The target is an HNH domain-containing protein from Deinococcus.

Target sequence: MPRADNAIANQTTKAVIPKVVRMTVIQRDLQRCVHCASASSLEFDYLVPPTKGGAAVLGNLQLLCASCMRLKHQGR

Starting nanobody, numbered sequentially along its chain: QVQLVETGGGLVQAGGSLRLSCAASGNISSIDIMGWFRQAPGKQRELVAAIASDGLTIYADSVKGRFTISRDNTKGSVYLQMNSLKPEDTAVYYCAATTPDNDLIDVDYWGRGTQVTVSS

Predicted starting complex, target first:
Amino acid sequence: MPRADNAIANQTTKAVIPKVVRMTVIQRDLQRCVHCASASSLEFDYLVPPTKGGAAVLGNLQLLCASCMRLKHQGR
Amino acid sequence: QVQLVETGGGLVQAGGSLRLSCAASGNISSIDIMGWFRQAPGKQRELVAAIASDGLTIYADSVKGRFTISRDNTKGSVYLQMNSLKPEDTAVYYCAATTPDNDLIDVDYWGRGTQVTVSS
């Protein structure tokens, strides 16, 4: 079995999202965090995570800044 | 490494047009998405338009129908035709480029910018 490592895990969020979906999410969300409107340190966030069957589609993705992402993961 | 050089900025009256050009040099085969951002004084830098190597384009809502992005993959150049310019389009315009591993939310290369000033 291939070993999972941090590099593969980090790329899973971005690498499996099709380019057209990534660009469309960026255009829809105005290249800003949907929670705080920051344009810095943005990441793609799954509303339903891939580990729970969430698909890489426009309706299941949004932009969050690193701070809002960390808050989500800490207690959300 | 990649260097990006913008040209075509200047002063124009409202309703006028400008065409921005951005020439990439260096390892241009590594570039996937190219685009334009702009920043007015006191505001955050914002995406204006972008085009991928396969021709996929996106535009900020504020420029749709007025601005057109195009690209020459052979030369590694991207262009922004700006029509029906408004004073609110006044900003420094930056060329941006990304590798396939990144996206417009974590741009790999930035140009130095070119000033566009639209007078009323």

Every structure and outcome here reflects how a prediction model sees the interface, and none comes from a laboratory measurement.

## Mutant 1: A52L

What happens when A52L puts a larger side chain in the nanobody's CDR2? The modelled interaction gets weaker. Alanine rests against target K19, and leucine also reaches M23. Binder P100 gains a backbone hydrogen bond to K19, but D54 loses its salt bridge to that lysine, while L56 and D103 lose their packing against target M23 and R22, respectively. The extra bulk may crowd its neighbours. The starting design remains the template.

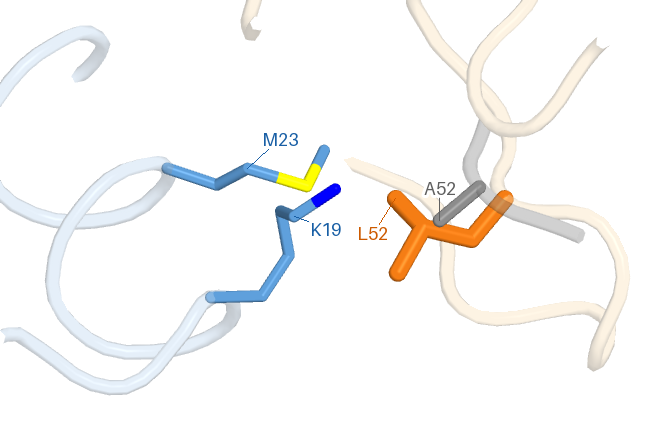
A52L is shown near target K19 and M23, with the old side chain gray, the new one orange and target residues blue. The close-ups each come from a single predicted structure, whose polar contacts are dashed; the text follows the consensus of the predictions, so the two can differ.

## Mutant 2: D101W

How does D101W, an acid-to-aromatic change in CDR3, fare? It brings a predicted gain. Aspartate only grazes target K14, whereas the tryptophan residue makes a backbone hydrogen bond with it. Binder L104 also settles against target I26, although I58 leaves target Q27. The benefit may come from a repositioned loop more than from the ring itself. This mutant becomes the template.

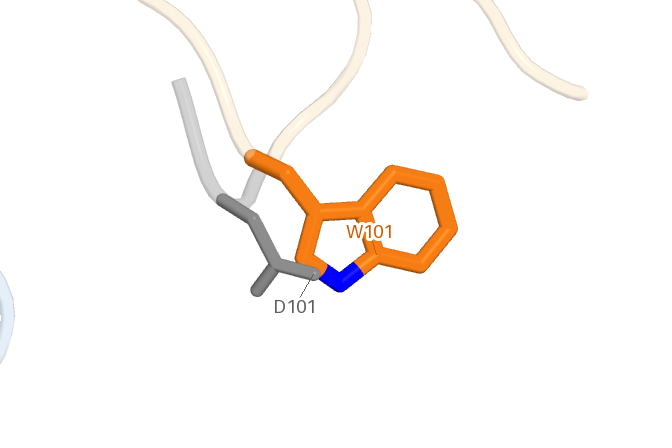
D101W is shown with no target residue close enough to be drawn.

## Mutant 3: D103H

What follows from D103H, further along CDR3? The predicted loss is large. D103 lies against target R22 and I26 and forms a salt bridge with the arginine, but with histidine the model cannot place the nanobody reliably. A mostly neutral ring cannot supply the negative charge that this site probably needs. The template keeps D103.

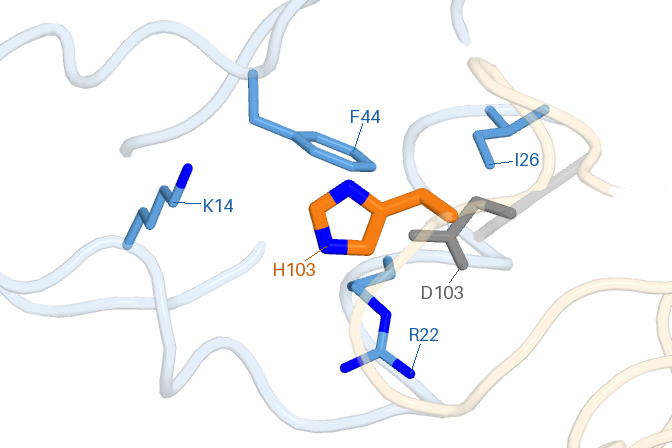
D103H is shown with target K14, R22, I26 and F44.

## Mutant 4: D32G

What does D32G do in CDR1? The modelled interaction gets much weaker. Binder D32 forms a salt bridge with target K19, and the glycine mutant has no dependable binding position. Glycine removes the charge and may also loosen the loop, and either effect could contribute. D32 stays.

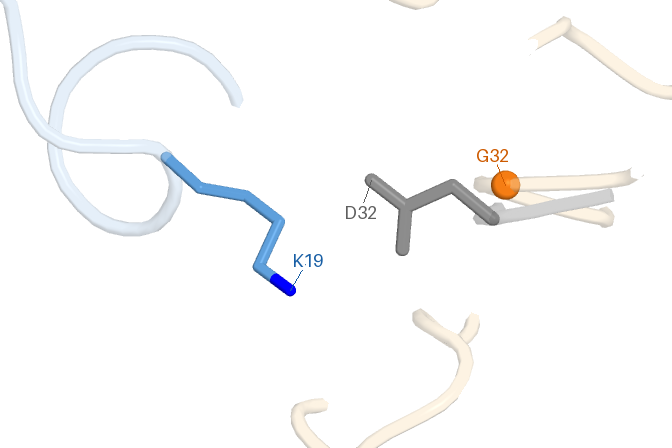
D32G is shown beside target K19.

## Mutant 5: I105V

How does the model respond to I105V, which shortens a CDR3 side chain by one carbon? It predicts a loss. Isoleucine fits among target I26, L42, F44 and L63, a hydrophobic patch where a helix meets strands. Valine no longer reaches F44, suggesting that it underfills the site. Framework contacts also shift: binder F37 replaces L47 against target Q31, and Q44 gains hydrogen bonds to the target backbone. The template is unchanged.

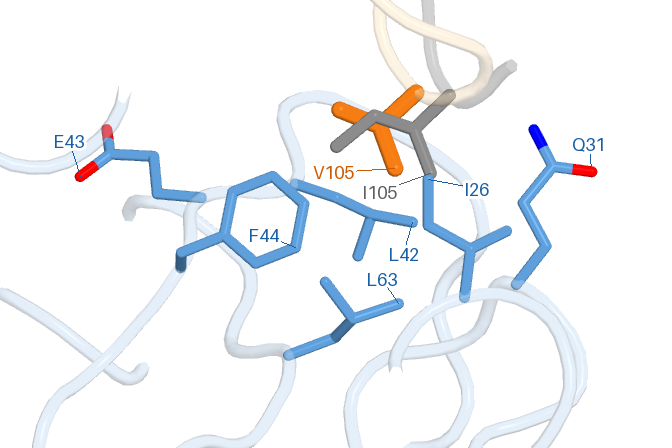
I105V is shown among target I26, Q31, L42, E43, F44 and L63.

## Mutant 6: I58L

What comes of moving a side-chain branch in CDR2 with I58L? The modelled interaction weakens. Isoleucine sits against target M23, and leucine touches both M23 and Q27. The contacts do not explain the loss, but they show that touching more of the target need not help. The template retains I58.

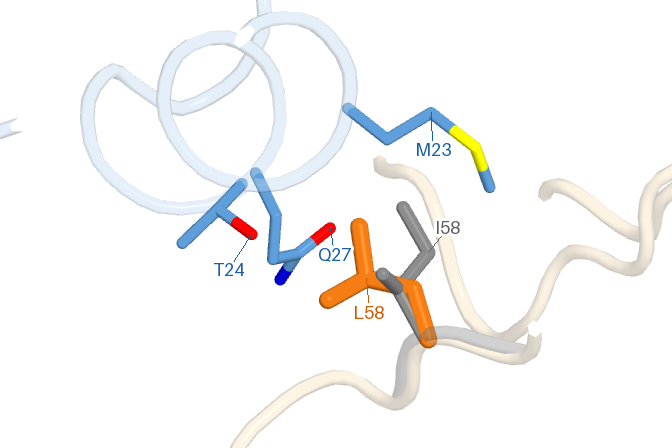
I58L is shown near target M23, T24 and Q27, with the old binder laid onto the new pose.

## Mutant 7: I58L+N102R

How does I58L+N102R, pairing that change with an arginine in CDR3, perform? The result is a predicted loss. L58 again meets target M23 and Q27. R102 makes a backbone hydrogen bond with target K14, which asparagine only brushes, while binder L104 loses its contact with target I26. Since I58L alone is already unfavorable in this template, the arginine's own effect is unclear. Neither change is kept.

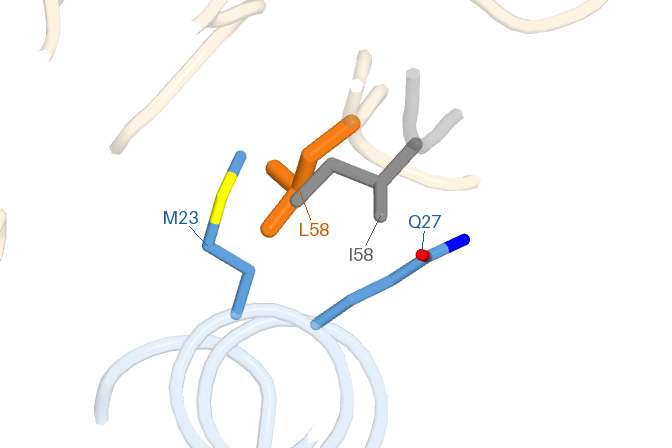
The I58L change of this pair is shown with target M23 and Q27.

## Mutant 8: N102L

What is the effect of N102L, a hydrophobic change in CDR3? Predicted binding gets weaker. L102 also makes a backbone hydrogen bond with target K14. Around target Q31, binder F37 gains packing and L104 gains a backbone hydrogen bond, while L47 loses its packing. Binder I58 regains target Q27. These rearrangements offer no clear cause for the loss, and N102 stays.

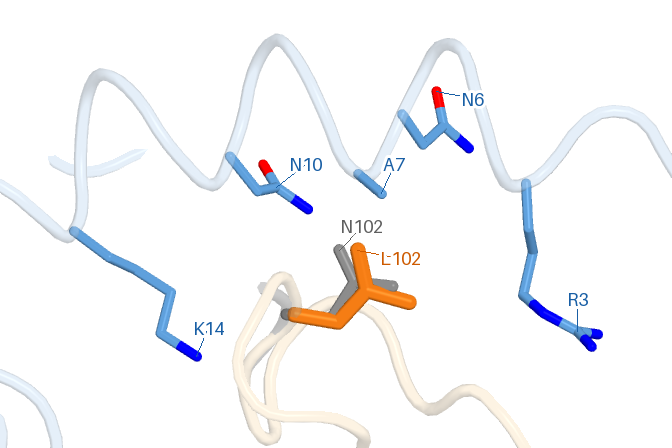
N102L is shown near target R3, N6, A7, N10 and K14, with the old binder laid onto the new pose.

## Mutant 9: I33K+D54P

What happens when I33K+D54P alters CDR1 and CDR2 together? A large predicted loss follows. In the template, I33 leans on target M23 and D54 pairs with target K19, but the mutant's placement is uncertain. Lysine brings positive charge toward an already basic helix, while proline removes an acid and constrains the backbone. Either could be responsible, and both are dropped.

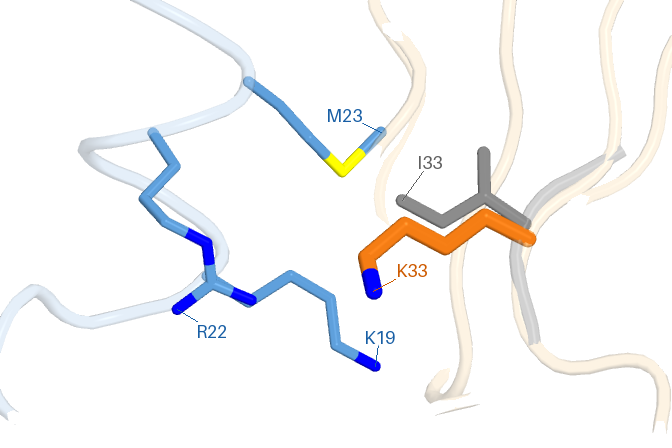
I33K is shown near target K19, R22 and M23, with the mutant laid onto the template's pose.

## Mutant 10: N102K

How does a lysine in CDR3, N102K, compare with the template? The modelled interaction is about the same. K102 turns a marginal contact with target K14 into a backbone hydrogen bond. Arginine, leucine and lysine all form this bond, and none of those mutants shows a predicted gain, so it appears to be worth little by itself. The template keeps asparagine.

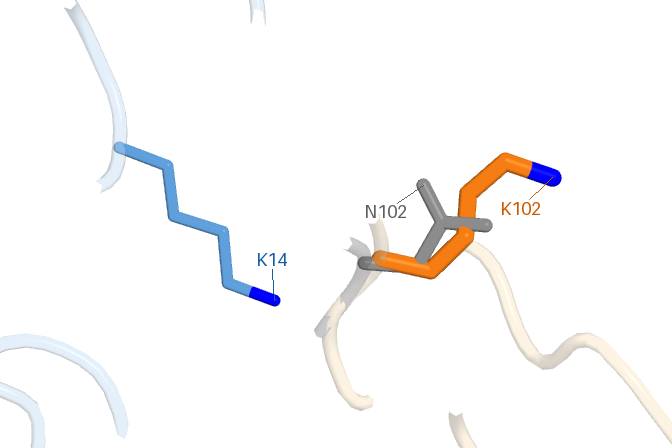
N102K is shown beside target K14, with the old binder laid onto the new pose.

## Mutant 11: A50S

What does adding a hydroxyl with A50S, at the start of CDR2, do? The modelled interaction gets stronger. Both alanine and serine merely skim target M23, and the differences lie elsewhere. Framework R45 gains a backbone hydrogen bond with target R32, and L47 gains both packing and a backbone hydrogen bond with target Q27, although binder L104 leaves target I26. Serine probably acts indirectly, by adjusting how the framework sits. A50S joins D101W in the template.

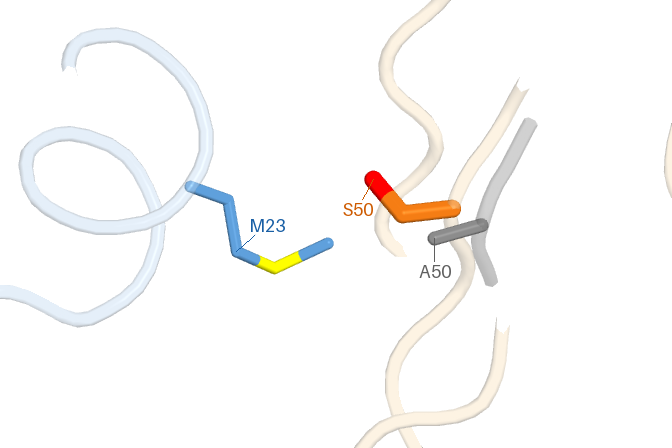
A50S is shown beside target M23.

## Mutant 12: I51L

How does the neighbouring CDR2 change I51L fare? The model predicts a large loss. Isoleucine has only a faint contact with target M23, and leucine has no consistent target contact. Binder L47 loses its hold on target Q27, and A52 leaves M23. Binder Q44 gains hydrogen bonds to the target backbone and D54 regains its salt bridge with K19, but these do not compensate. This position usually faces a nanobody's core, so its shape may support the binding surface. I51 stays.

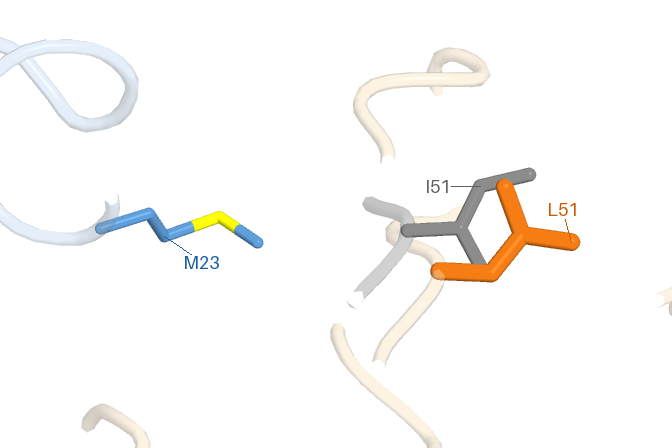
I51L is shown with target M23.

## Mutant 13: A52Y+D54E

What results from enlarging two CDR2 side chains with A52Y+D54E? The modelled interaction becomes far weaker. In this template, A52 nestles against target M23 and D54 hardly meets K19. The mutant yields no trustworthy arrangement of the complex. Crowding by tyrosine would fit the A52L result, but glutamate's part cannot be separated. The template is unchanged.

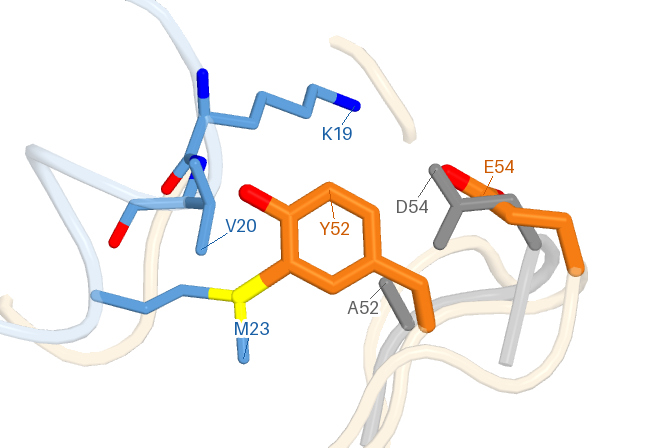
A52Y+D54E is shown near target K19, V20 and M23.

## Mutant 14: A52Q+I105H

What do the polar changes A52Q+I105H, in CDR2 and CDR3, produce? They give a large predicted loss. The template has A52 against target M23 and I105 among target I26, Q31, L42, F44 and L63, whereas the mutant cannot be positioned with confidence. Glutamine may be too big for its site, and histidine may suit the hydrophobic patch poorly. Neither is tested alone, and neither is carried forward.

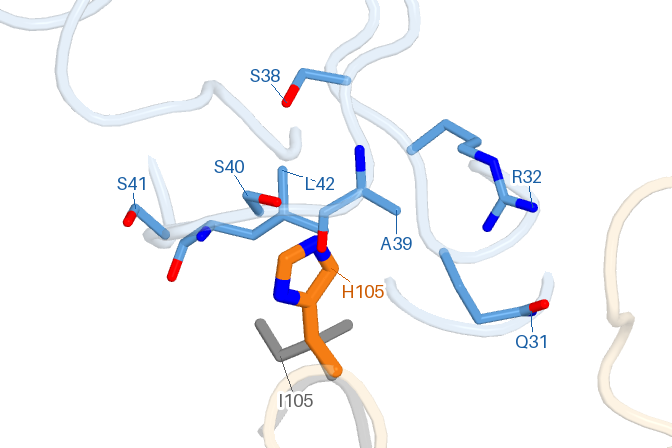
I105H is shown near target Q31, R32 and S38 through L42, with the mutant laid onto the template's pose.

## Mutant 15: I105V

How does I105V behave now that the template contains A50S? Predicted binding is much weaker. Isoleucine still fills the patch around target I26, L42, F44 and L63, but with valine the model no longer settles on a reliable complex. The same change costs more than before, suggesting that this template depends more heavily on a well-filled patch. I105 stays.

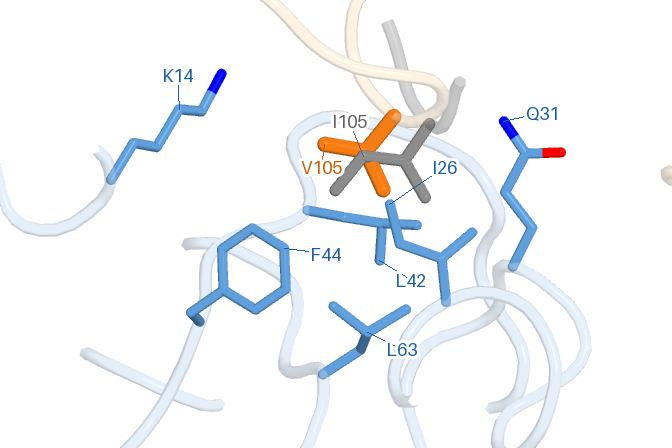
I105V is shown with target K14, I26, Q31, L42, F44 and L63.

## Mutant 16: A52S+I58L

What happens with A52S+I58L, both in CDR2? The pair gives a predicted gain. Serine stays small and preserves alanine's contact with target M23. L58 also keeps M23, but touches T24 where isoleucine touches Q27. I58L is unfavorable in the earlier template, so its fit may depend on the serines at 50 and 52, although neither change in this pair can be credited alone. Both enter the template.

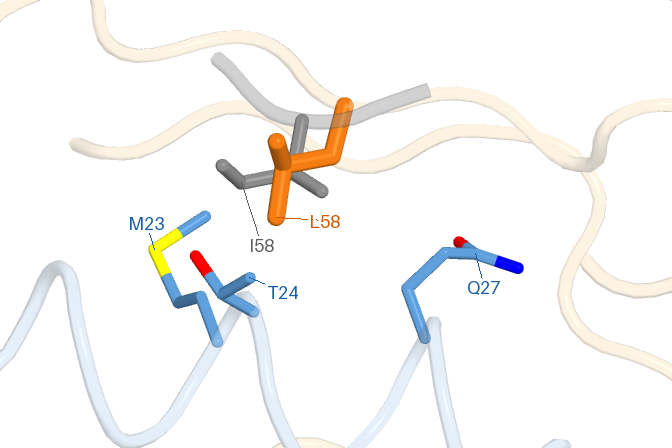
The I58L change of this pair is shown with target M23, T24 and Q27.

## Mutant 17: Y59H

What does exchanging one ring for another with Y59H do in CDR2? The modelled interaction is essentially unchanged. Tyrosine and histidine each make only glancing contact with target Q27, so the choice between them probably matters little. The template keeps Y59.

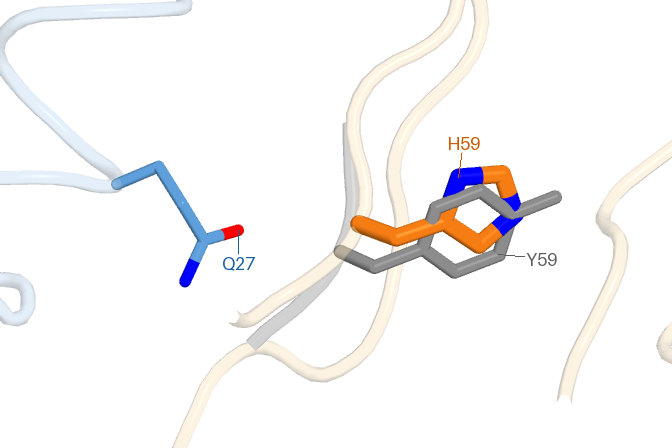
Y59H is shown beside target Q27.

## What the target wants

The best design carries A50S+A52S+I58L+D101W. Its interface is predicted with confidence, and its modelled interaction is much stronger than the starting nanobody's.

Final sequence: QVQLVETGGGLVQAGGSLRLSCAASGNISSIDIMGWFRQAPGKQRELVASISSDGLTLYADSVKGRFTISRDNTKGSVYLQMNSLKPEDTAVYYCAATTPWNDLIDVDYWGRGTQVTVSS

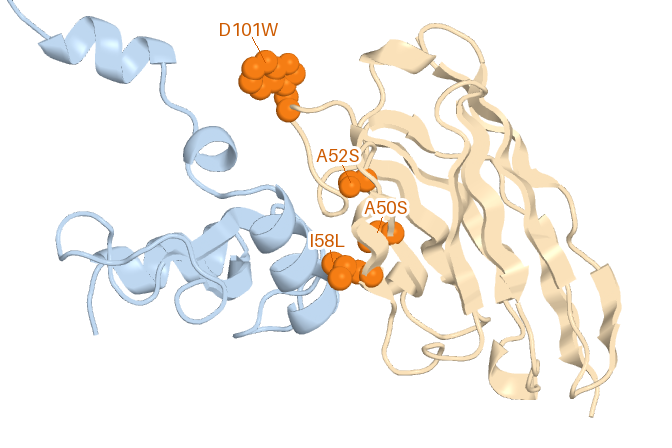
The final complex is shown with the target pale blue, the binder pale orange and the side chains that differ from the start as orange spheres.

The predictions favor acids opposite the target's basic helical residues: binder D32 pairs with K19, and D103 with K14 and R22. They favor isoleucine at binder position 105 to fill the patch formed by target I26, L42, F44 and L63. Around target M23, they favor hydrophobic side chains at binder positions 33, 56 and 58, with small ones at 50 and 52. Leucine at 58 is favored only in the design that has both serines.

The framework also contributes, with binder Q44 and R45 meeting target R32, and L47 meeting Q27 and Q31. Tryptophan at 101 and serine at 50 each bring a predicted gain, probably through their effects on nearby structure.

The predictions argue against removing the acids at 32 and 103, shortening I105, adding bulk at 52 or replacing I51 with leucine. They also give little reason to pursue an extra contact for its own sake, since several mutants gain one and still show a predicted loss.